Student: What chemical problem does this site on a Rhodomicrobium hydrolase pose for a nanobody?

Tutor: It mixes hydrophobic side chains with acidic groups and exposed backbone, so a binder must cover the former while satisfying the latter. Every structure and outcome here is computed, and the verdicts reflect predicted interface scores rather than measured affinities.

Student: The target sequence is: MPSNEASEPLAIPAALSAVRYVARSIPGCAGSIALHGANCQRFAYAVIRHYGCEIADFRSSELWADEVFTQHVNEIEPLDLLFFNRESETYGAHVGVYMGAGLVAHLAKHVGTPTLWTLADFAARPEYANLIGAKRPIRRAAQPSKTVGSV

The starting nanobody is: EVQLQASGGGFVQPGGSLRLSCAASGATFSTNIMGWFRQAPGKEREFVSAIILSRNSFHYYADSVKGRFTISRDNSKNTVYLQMNSLRAEDTATYYCAWLRGGGGIDKVAYWGQGTQVTVSS

Backbone model:
Amino acid sequence: MPSNEASEPLAIPAALSAVRYVARSIPGCAGSIALHGANCQRFAYAVIRHYGCEIADFRSSELWADEVFTQHVNEIEPLDLLFFNRESETYGAHVGVYMGAGLVAHLAKHVGTPTLWTLADFAARPEYANLIGAKRPIRRAAQPSKTVGSV
Amino acid sequence: EVQLQASGGGFVQPGGSLRLSCAASGATFSTNIMGWFRQAPGKEREFVSAIILSRNSFHYYADSVKGRFTISRDNSKNTVYLQMNSLRAEDTATYYCAWLRGGGGIDKVAYWGQGTQVTVSS
Repeated sequence: MPSNEASEPLAIPAALSAVRYVARSIPGCAGSIALHGANCQRFAYAVIRHYGCEIADFRSSELWADEVFTQHVNEIEPLDLLFFNRESETYGAHVGVYMGAGLVAHLAKHVGTPTLWTLADFAARPEYANLIGAKRPIRRAAQPSKTVGSV
Repeated sequence: EVQLQASGGGFVQPGGSLRLSCAASGATFSTNIMGWFRQAPGKEREFVSAIILSRNSFHYYADSVKGRFTISRDNSKNTVYLQMNSLRAEDTATYYCAWLRGGGGIDKVAYWGQGTQVTVSS
């Protein structure tokens, strides 16, 4: 079975492909990100929720400290949340989702819409040059995401 | 300029093990990615594994090798290894060490090493 032996990266969900970057649209804000946009974290959580992961509406430092919904990992696998910053600070870190095959889905202010970057693309930019951590979702939703607003 | 020297290839029976080494020389690096690709005859070169050279090391694998191959780095930070266990005939390929240097939207290799042949046959 070729598909069982070859890895295909996950795709950015079609429902999320036109989300715009909006800095104040952080995790926990009301409304659909399709209508209101999202910051990098809110977008990342929508992606992993689309793929069946459960996660609370953490800010960066809360996500880093969390051990209920996520765990720290060093072997990166699809749906892991990746933290990037200029240095080692978790506050204000840029968050993306590893999609497989060296690709990271993310929503960044200077790009404005969702895109897939390689890990090397992040390493080439000073503001993202330090991959400071990887957090693996360890809880699966009992049912799929129930509303567009969850996205 | 970075130069990459891959070694450790050879002939092995199915189920056997080999350890590949890739020594890097040249420019000093702080935040780069080293990896392994392979190319079987008549096929396109495919990704095998990579290790991310940040303050903490992170790594990832192609699905076809996960659980069987382990990428690691010498603390000297200029040598990367690929431990290949439970080898199968379909792992037969020329293995290339690579240094990745990102450029917008493209998974680009900045430097390729010379290949080392791995042959798995009974």

Numbering is sequential along each chain, without an antibody scheme. In CDR3, binder Gly102 grazes target Ala120, Asp121 and Ala124. What does G102R do?

Tutor: The mutant is inferior by the score to the starting design, which remains our reference, the best so far. Arginine only brushes the same residues, so it probably sacrifices glycine's flexibility for little return.

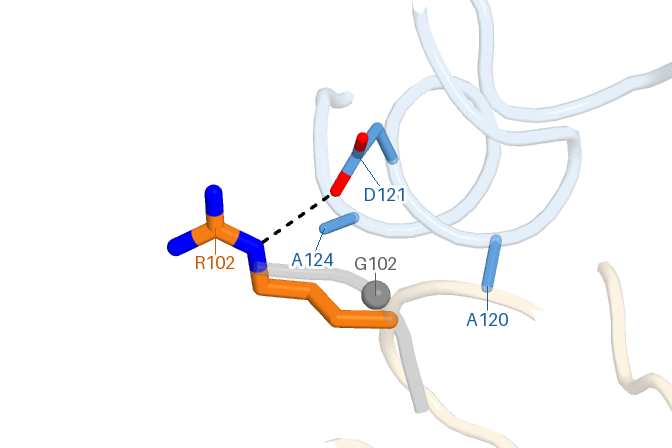
G102R beside target Ala120, Asp121 and Ala124, with the old side chain gray, the new one orange and target residues blue. These views use one predicted model apiece and draw its polar contacts as dashes; a bond that most other predictions lack is treated as absent in the text.

Student: Binder Gly104 and Asp107 lightly touch target Asp121 and Thr118, respectively. What about G104L with D107G?

Tutor: Together they are predicted to destabilize the complex greatly. No reliable binding geometry emerges. The loop's preferred shape may change, but neither mutation can be blamed individually.

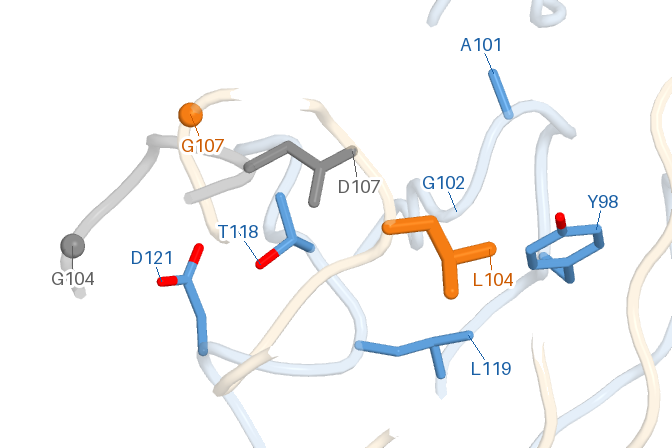
G104L and D107G overlaid on the reference pose, near target residues including Thr118 and Asp121.

Student: Binder Met34 in CDR1 has no persistent target contact, while Ser57 in CDR2 makes a backbone hydrogen bond to target Asn74. How do M34I and S57D fare?

Tutor: This mutant is superior by the score and becomes the reference. Binder Ile34 still lacks steady contact, Asp57 keeps the bond, and Phe58 gains packing against target Ile132. The loops may settle differently, though the two mutations' contributions cannot be separated.

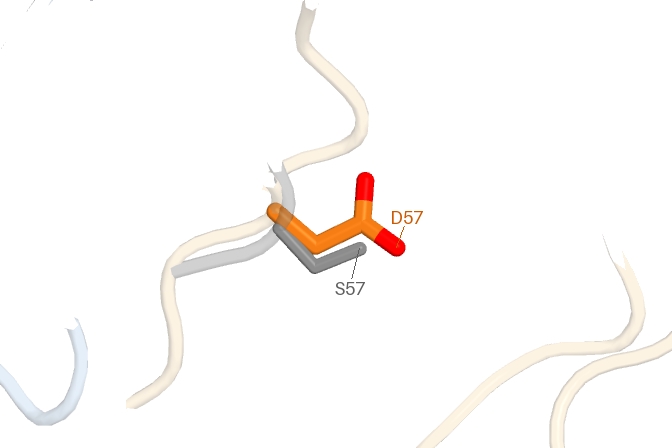
S57D, with no target residue near enough to draw.

Student: Binder Phe58, in CDR2, lies against target Asn74, Ile76 and Leu131 through Ala134. What happens with F58L?

Tutor: It is predicted to be strongly deleterious, and the nanobody cannot be placed with confidence. Leucine is hydrophobic too, but probably covers this broad patch less well than a flat ring.

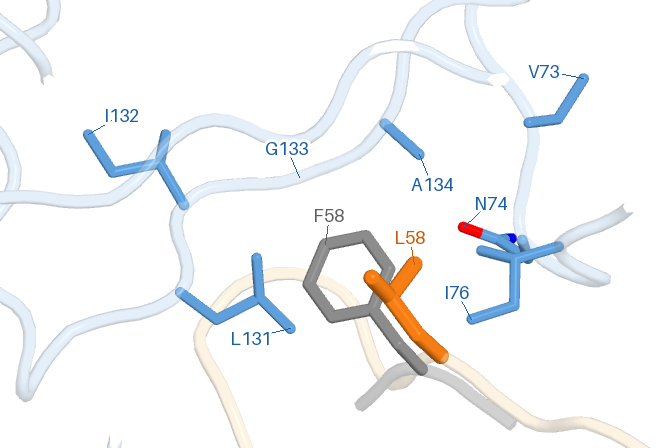
F58L among target Val73, Asn74, Ile76 and Leu131 through Ala134.

Student: In CDR1, binder Ile33 rests on target Leu119 and Ala120. And I33E?

Tutor: By the score, it is inferior. Glutamate only skims those helix residues, presumably because a carboxylate is a poor partner for their nonpolar side chains.

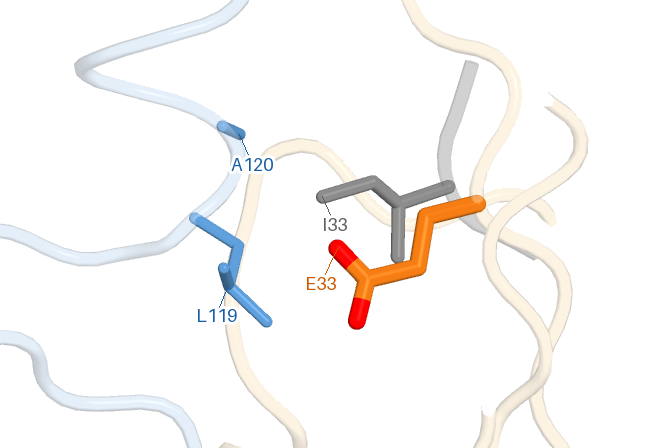
I33E beside target Leu119 and Ala120.

Student: Binder Leu100, in CDR3, just reaches target Ala120. How does L100K compare?

Tutor: It is predicted to destabilize the complex. Lysine keeps the same marginal contact, so the contacts leave the loss unexplained. Perhaps leucine helps support the loop.

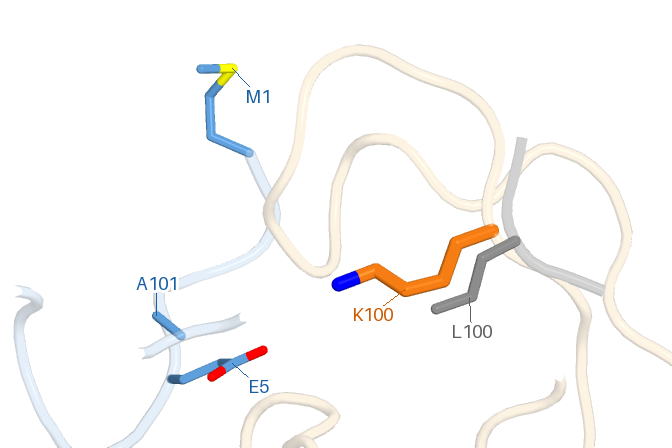
L100K with target Met1, Glu5 and Ala101.

Student: Returning to binder Ile33, against target Leu119 and Ala120, what about I33V?

Tutor: That mutation is predicted to be beneficial and joins the reference. Valine keeps both contacts, binder Tyr60 gains packing against target Ile76, and binder Gly104 gains a backbone hydrogen bond to target Asp121. Being one carbon smaller may let neighboring residues sit closer.

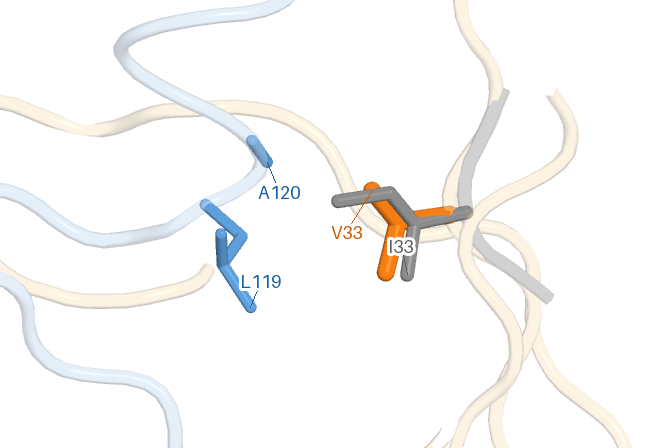
I33V beside target Leu119 and Ala120.

Student: Binder Phe58 covers the patch around target Ile76 and Leu131. Its neighbor His59 pairs backbone to backbone with target Asn74 and Ile76, and leans on Asn74 and Glu75. What of F58W with H59Q?

Tutor: The mutant is far inferior by the score, with no dependable pose. Tryptophan may be too bulky and disturb the backbone pairing, but glutamine could also contribute.

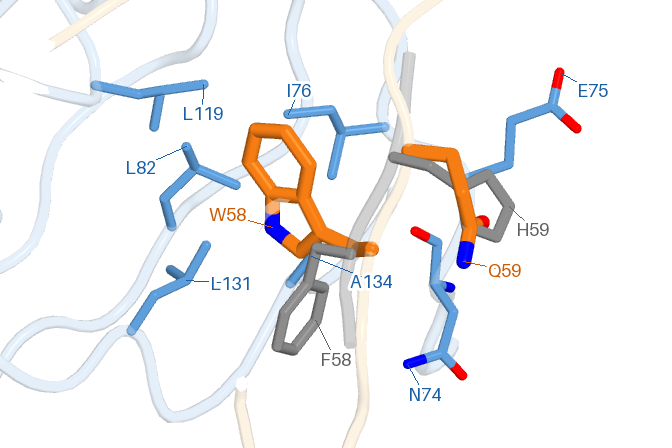
F58W and H59Q overlaid on the reference pose, near target residues including Asn74, Glu75, Ile76 and Leu131.

Student: Binder Ser30, in CDR1, brushes target Ala129. What does S30K do?

Tutor: It is predicted to be deleterious. Lysine finds no lasting partner, and hydrogen bonds disappear from binder Gly104 and Gly105 to target Asp121, and from binder Asp107 to target Thr118. This suggests that changing CDR1 can shift CDR3.

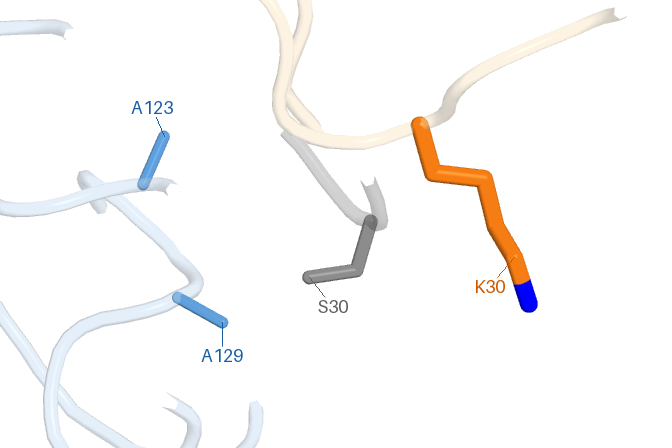
S30K near target Ala123 and Ala129.

Student: In the reference, binder Asp107 both hydrogen-bonds to target Thr118 and packs against it. How does D107L fare?

Tutor: It is predicted to stabilize the complex and is carried forward. Leucine loses the bond and scarcely touches that threonine, so contacts do not explain the gain. One possibility is that aspartate costs more to strip of water than its bond repays.

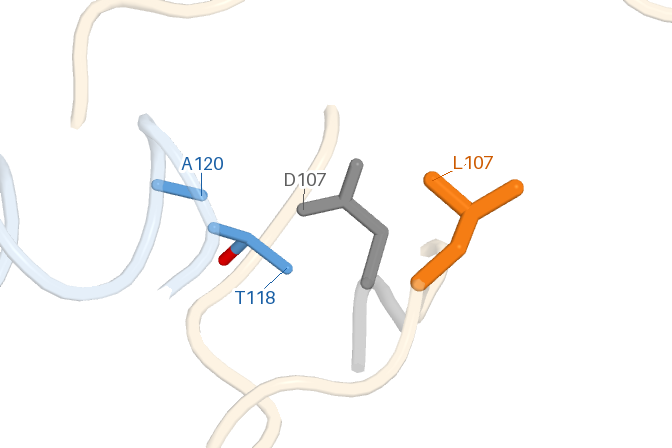
D107L near target Thr118 and Ala120.

Student: Binder Val33 sits against target Leu119 and Ala120. What happens with V33G?

Tutor: A large destabilization is predicted, and the binding geometry becomes uncertain. Glycine leaves no side chain to cover those residues. Taken together, the variants here suggest a need for a compact hydrophobic group.

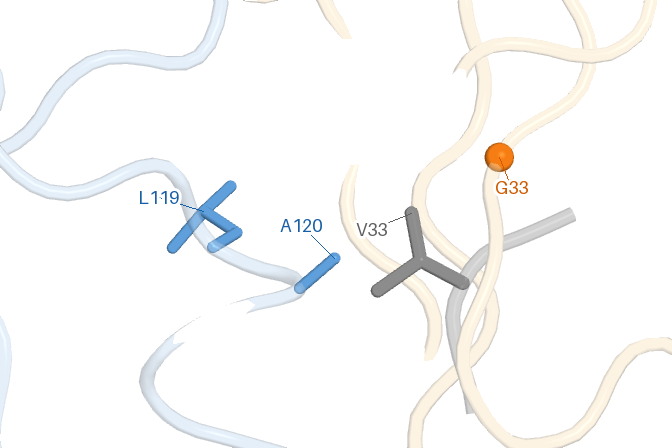
V33G beside target Leu119 and Ala120.

Student: In CDR2, binder Ile52 contacts target Leu119 and Leu131. And I52V?

Tutor: It is predicted to be neutral, so the reference keeps isoleucine. Valine reaches both leucines, and binder Phe37 picks up contact with target Pro2. The extra carbon appears dispensable.

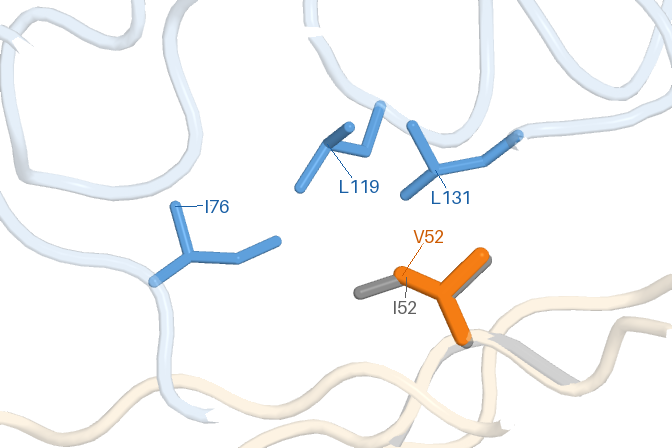
I52V with target Ile76, Leu119 and Leu131.

Student: What about L100E, where the binder's leucine grazes target Ala120?

Tutor: By the score, this mutant is far inferior. Glutamate brushes target Met1 and Ala120, and binder Gly105 loses its backbone bond to target Asp121. Since both charges score worse here, leucine's hydrophobicity probably helps organize CDR3.

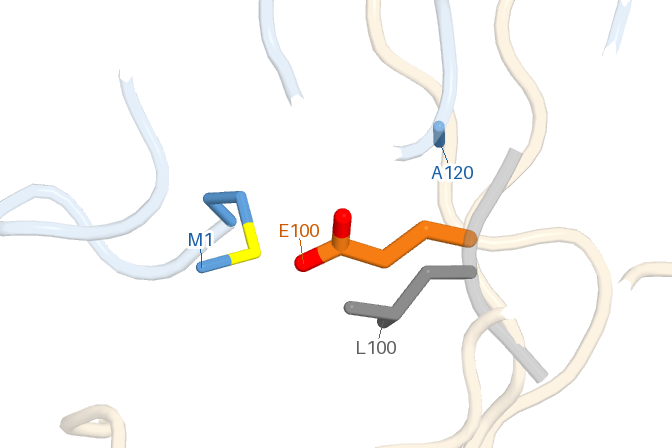
L100E near target Met1 and Ala120.

Student: Next door, binder Arg101 also touches target Ala120 only lightly. What does R101E do?

Tutor: The mutant is superior by the score and becomes the reference. Glutamate's contact remains slight, and binder Ser54 loses a hydrogen bond to target Asn130, so the contacts offer no explanation. An effect on the loop's own charge balance is conceivable.

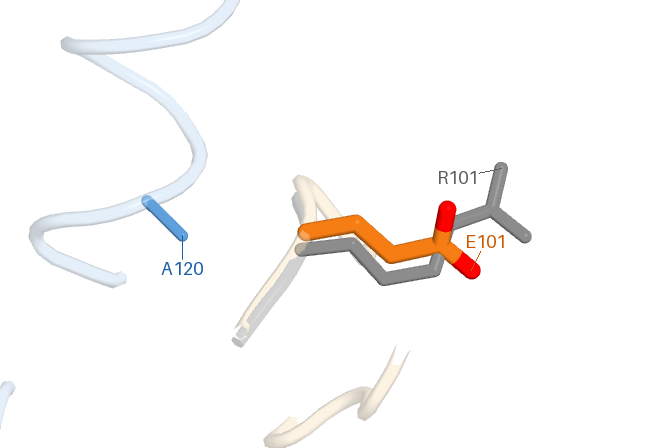
R101E near target Ala120.

Student: Binder Gly102 now skims target Ala120 and Asp121. How does G102F compare?

Tutor: It is predicted to be highly deleterious, leaving no trustworthy pose. As with arginine, a large side chain may crowd the target helix or hinder a turn that glycine makes easily.

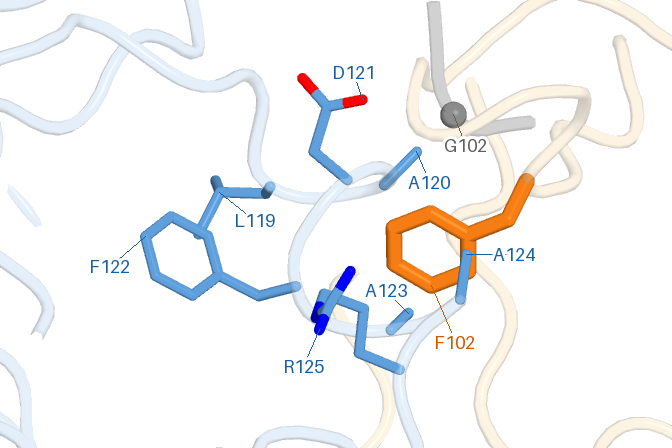
G102F overlaid on the reference pose, beside target Leu119 through Arg125.

Student: Binder Phe58 still covers its hydrophobic patch, and His59 pairs with the backbone of target Asn74 and Ile76. What about F58L with H59N?

Tutor: The pair is predicted to destabilize the complex. Backbone pairing survives, but binder Leu58 misses target Ile132, and binder Asn59 stops packing against target Asn74. Binder Arg55 also loses packing with target Ser88, and binder Asp57 its bond to target Asn74. CDR2 seems to fit more loosely. The reference has changed since F58L alone, so we cannot credit asparagine for the milder loss.

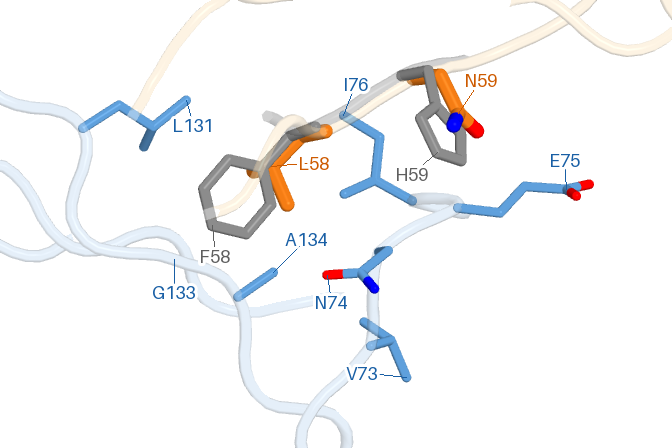
F58L and H59N among target residues including Asn74, Glu75, Ile76 and Leu131.

Student: Binder Leu107 makes only glancing contact with target Thr118. And L107I?

Tutor: The two are comparable by the score, so leucine stays. Isoleucine does pack against the threonine, which suggests that closer contact here adds little.

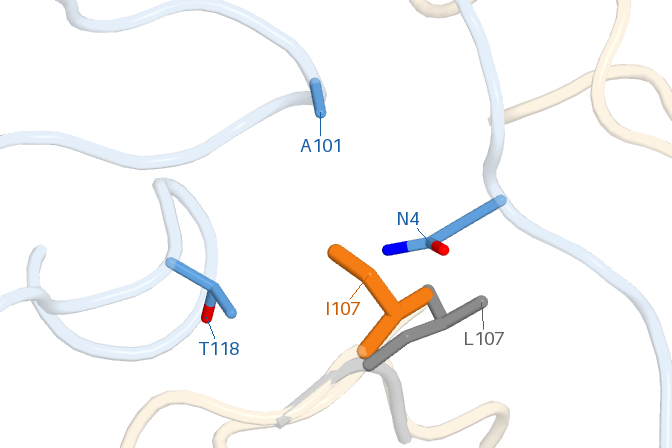
L107I with target Asn4, Ala101 and Thr118.

Student: Binder Gly104 hydrogen-bonds through its backbone to target Asp121. What does G104I do?

Tutor: The predicted effect is neutral, and glycine is retained. Isoleucine preserves the bond, although binder Arg55 loses packing with target Ser88. This position evidently has room for a side chain, so bulk alone is unlikely to explain the result for G104L with D107G.

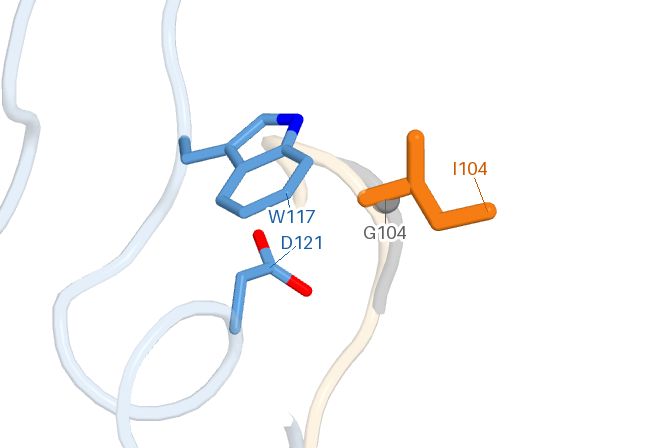
G104I near target Trp117 and Asp121.

Student: Which design is best overall?

Tutor: The one carrying I33V, M34I, S57D, R101E and D107L. It is far superior to the start by the score, with a confidently predicted interface.

Its sequence is: EVQLQASGGGFVQPGGSLRLSCAASGATFSTNVIGWFRQAPGKEREFVSAIILSRNDFHYYADSVKGRFTISRDNSKNTVYLQMNSLRAEDTATYYCAWLEGGGGILKVAYWGQGTQVTVSS

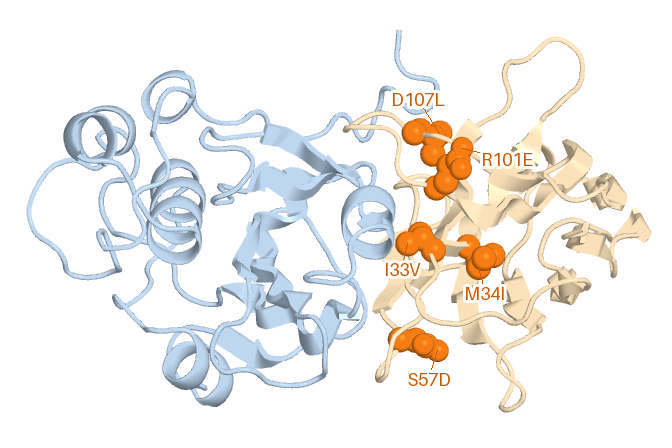
The final complex, with the target pale blue, the binder pale orange and side chains that differ from the start as orange spheres.

Student: What does this target want from a binder?

Tutor: The predictions favor a closely fitted hydrophobic center. Binder Phe58 covers the patch around target Ile76 and Leu131, a compact valine at binder position 33 meets target Leu119 and Ala120, and isoleucine or valine serves at 52. Around it, they favor backbone hydrogen bonds: binder Asp57 and His59 along target Asn74 to Ile76, and binder residues 103 to 105 around target Asp121.

Within CDR3, they prefer leucine at 100, glutamate over arginine at 101, glycine at 102, and leucine or isoleucine at 107, although direct contacts explain little of this. They disfavor replacing the binder's Phe58, or giving it glycine or glutamate at 33, lysine at 30, either charge at 100, or bulk at 102.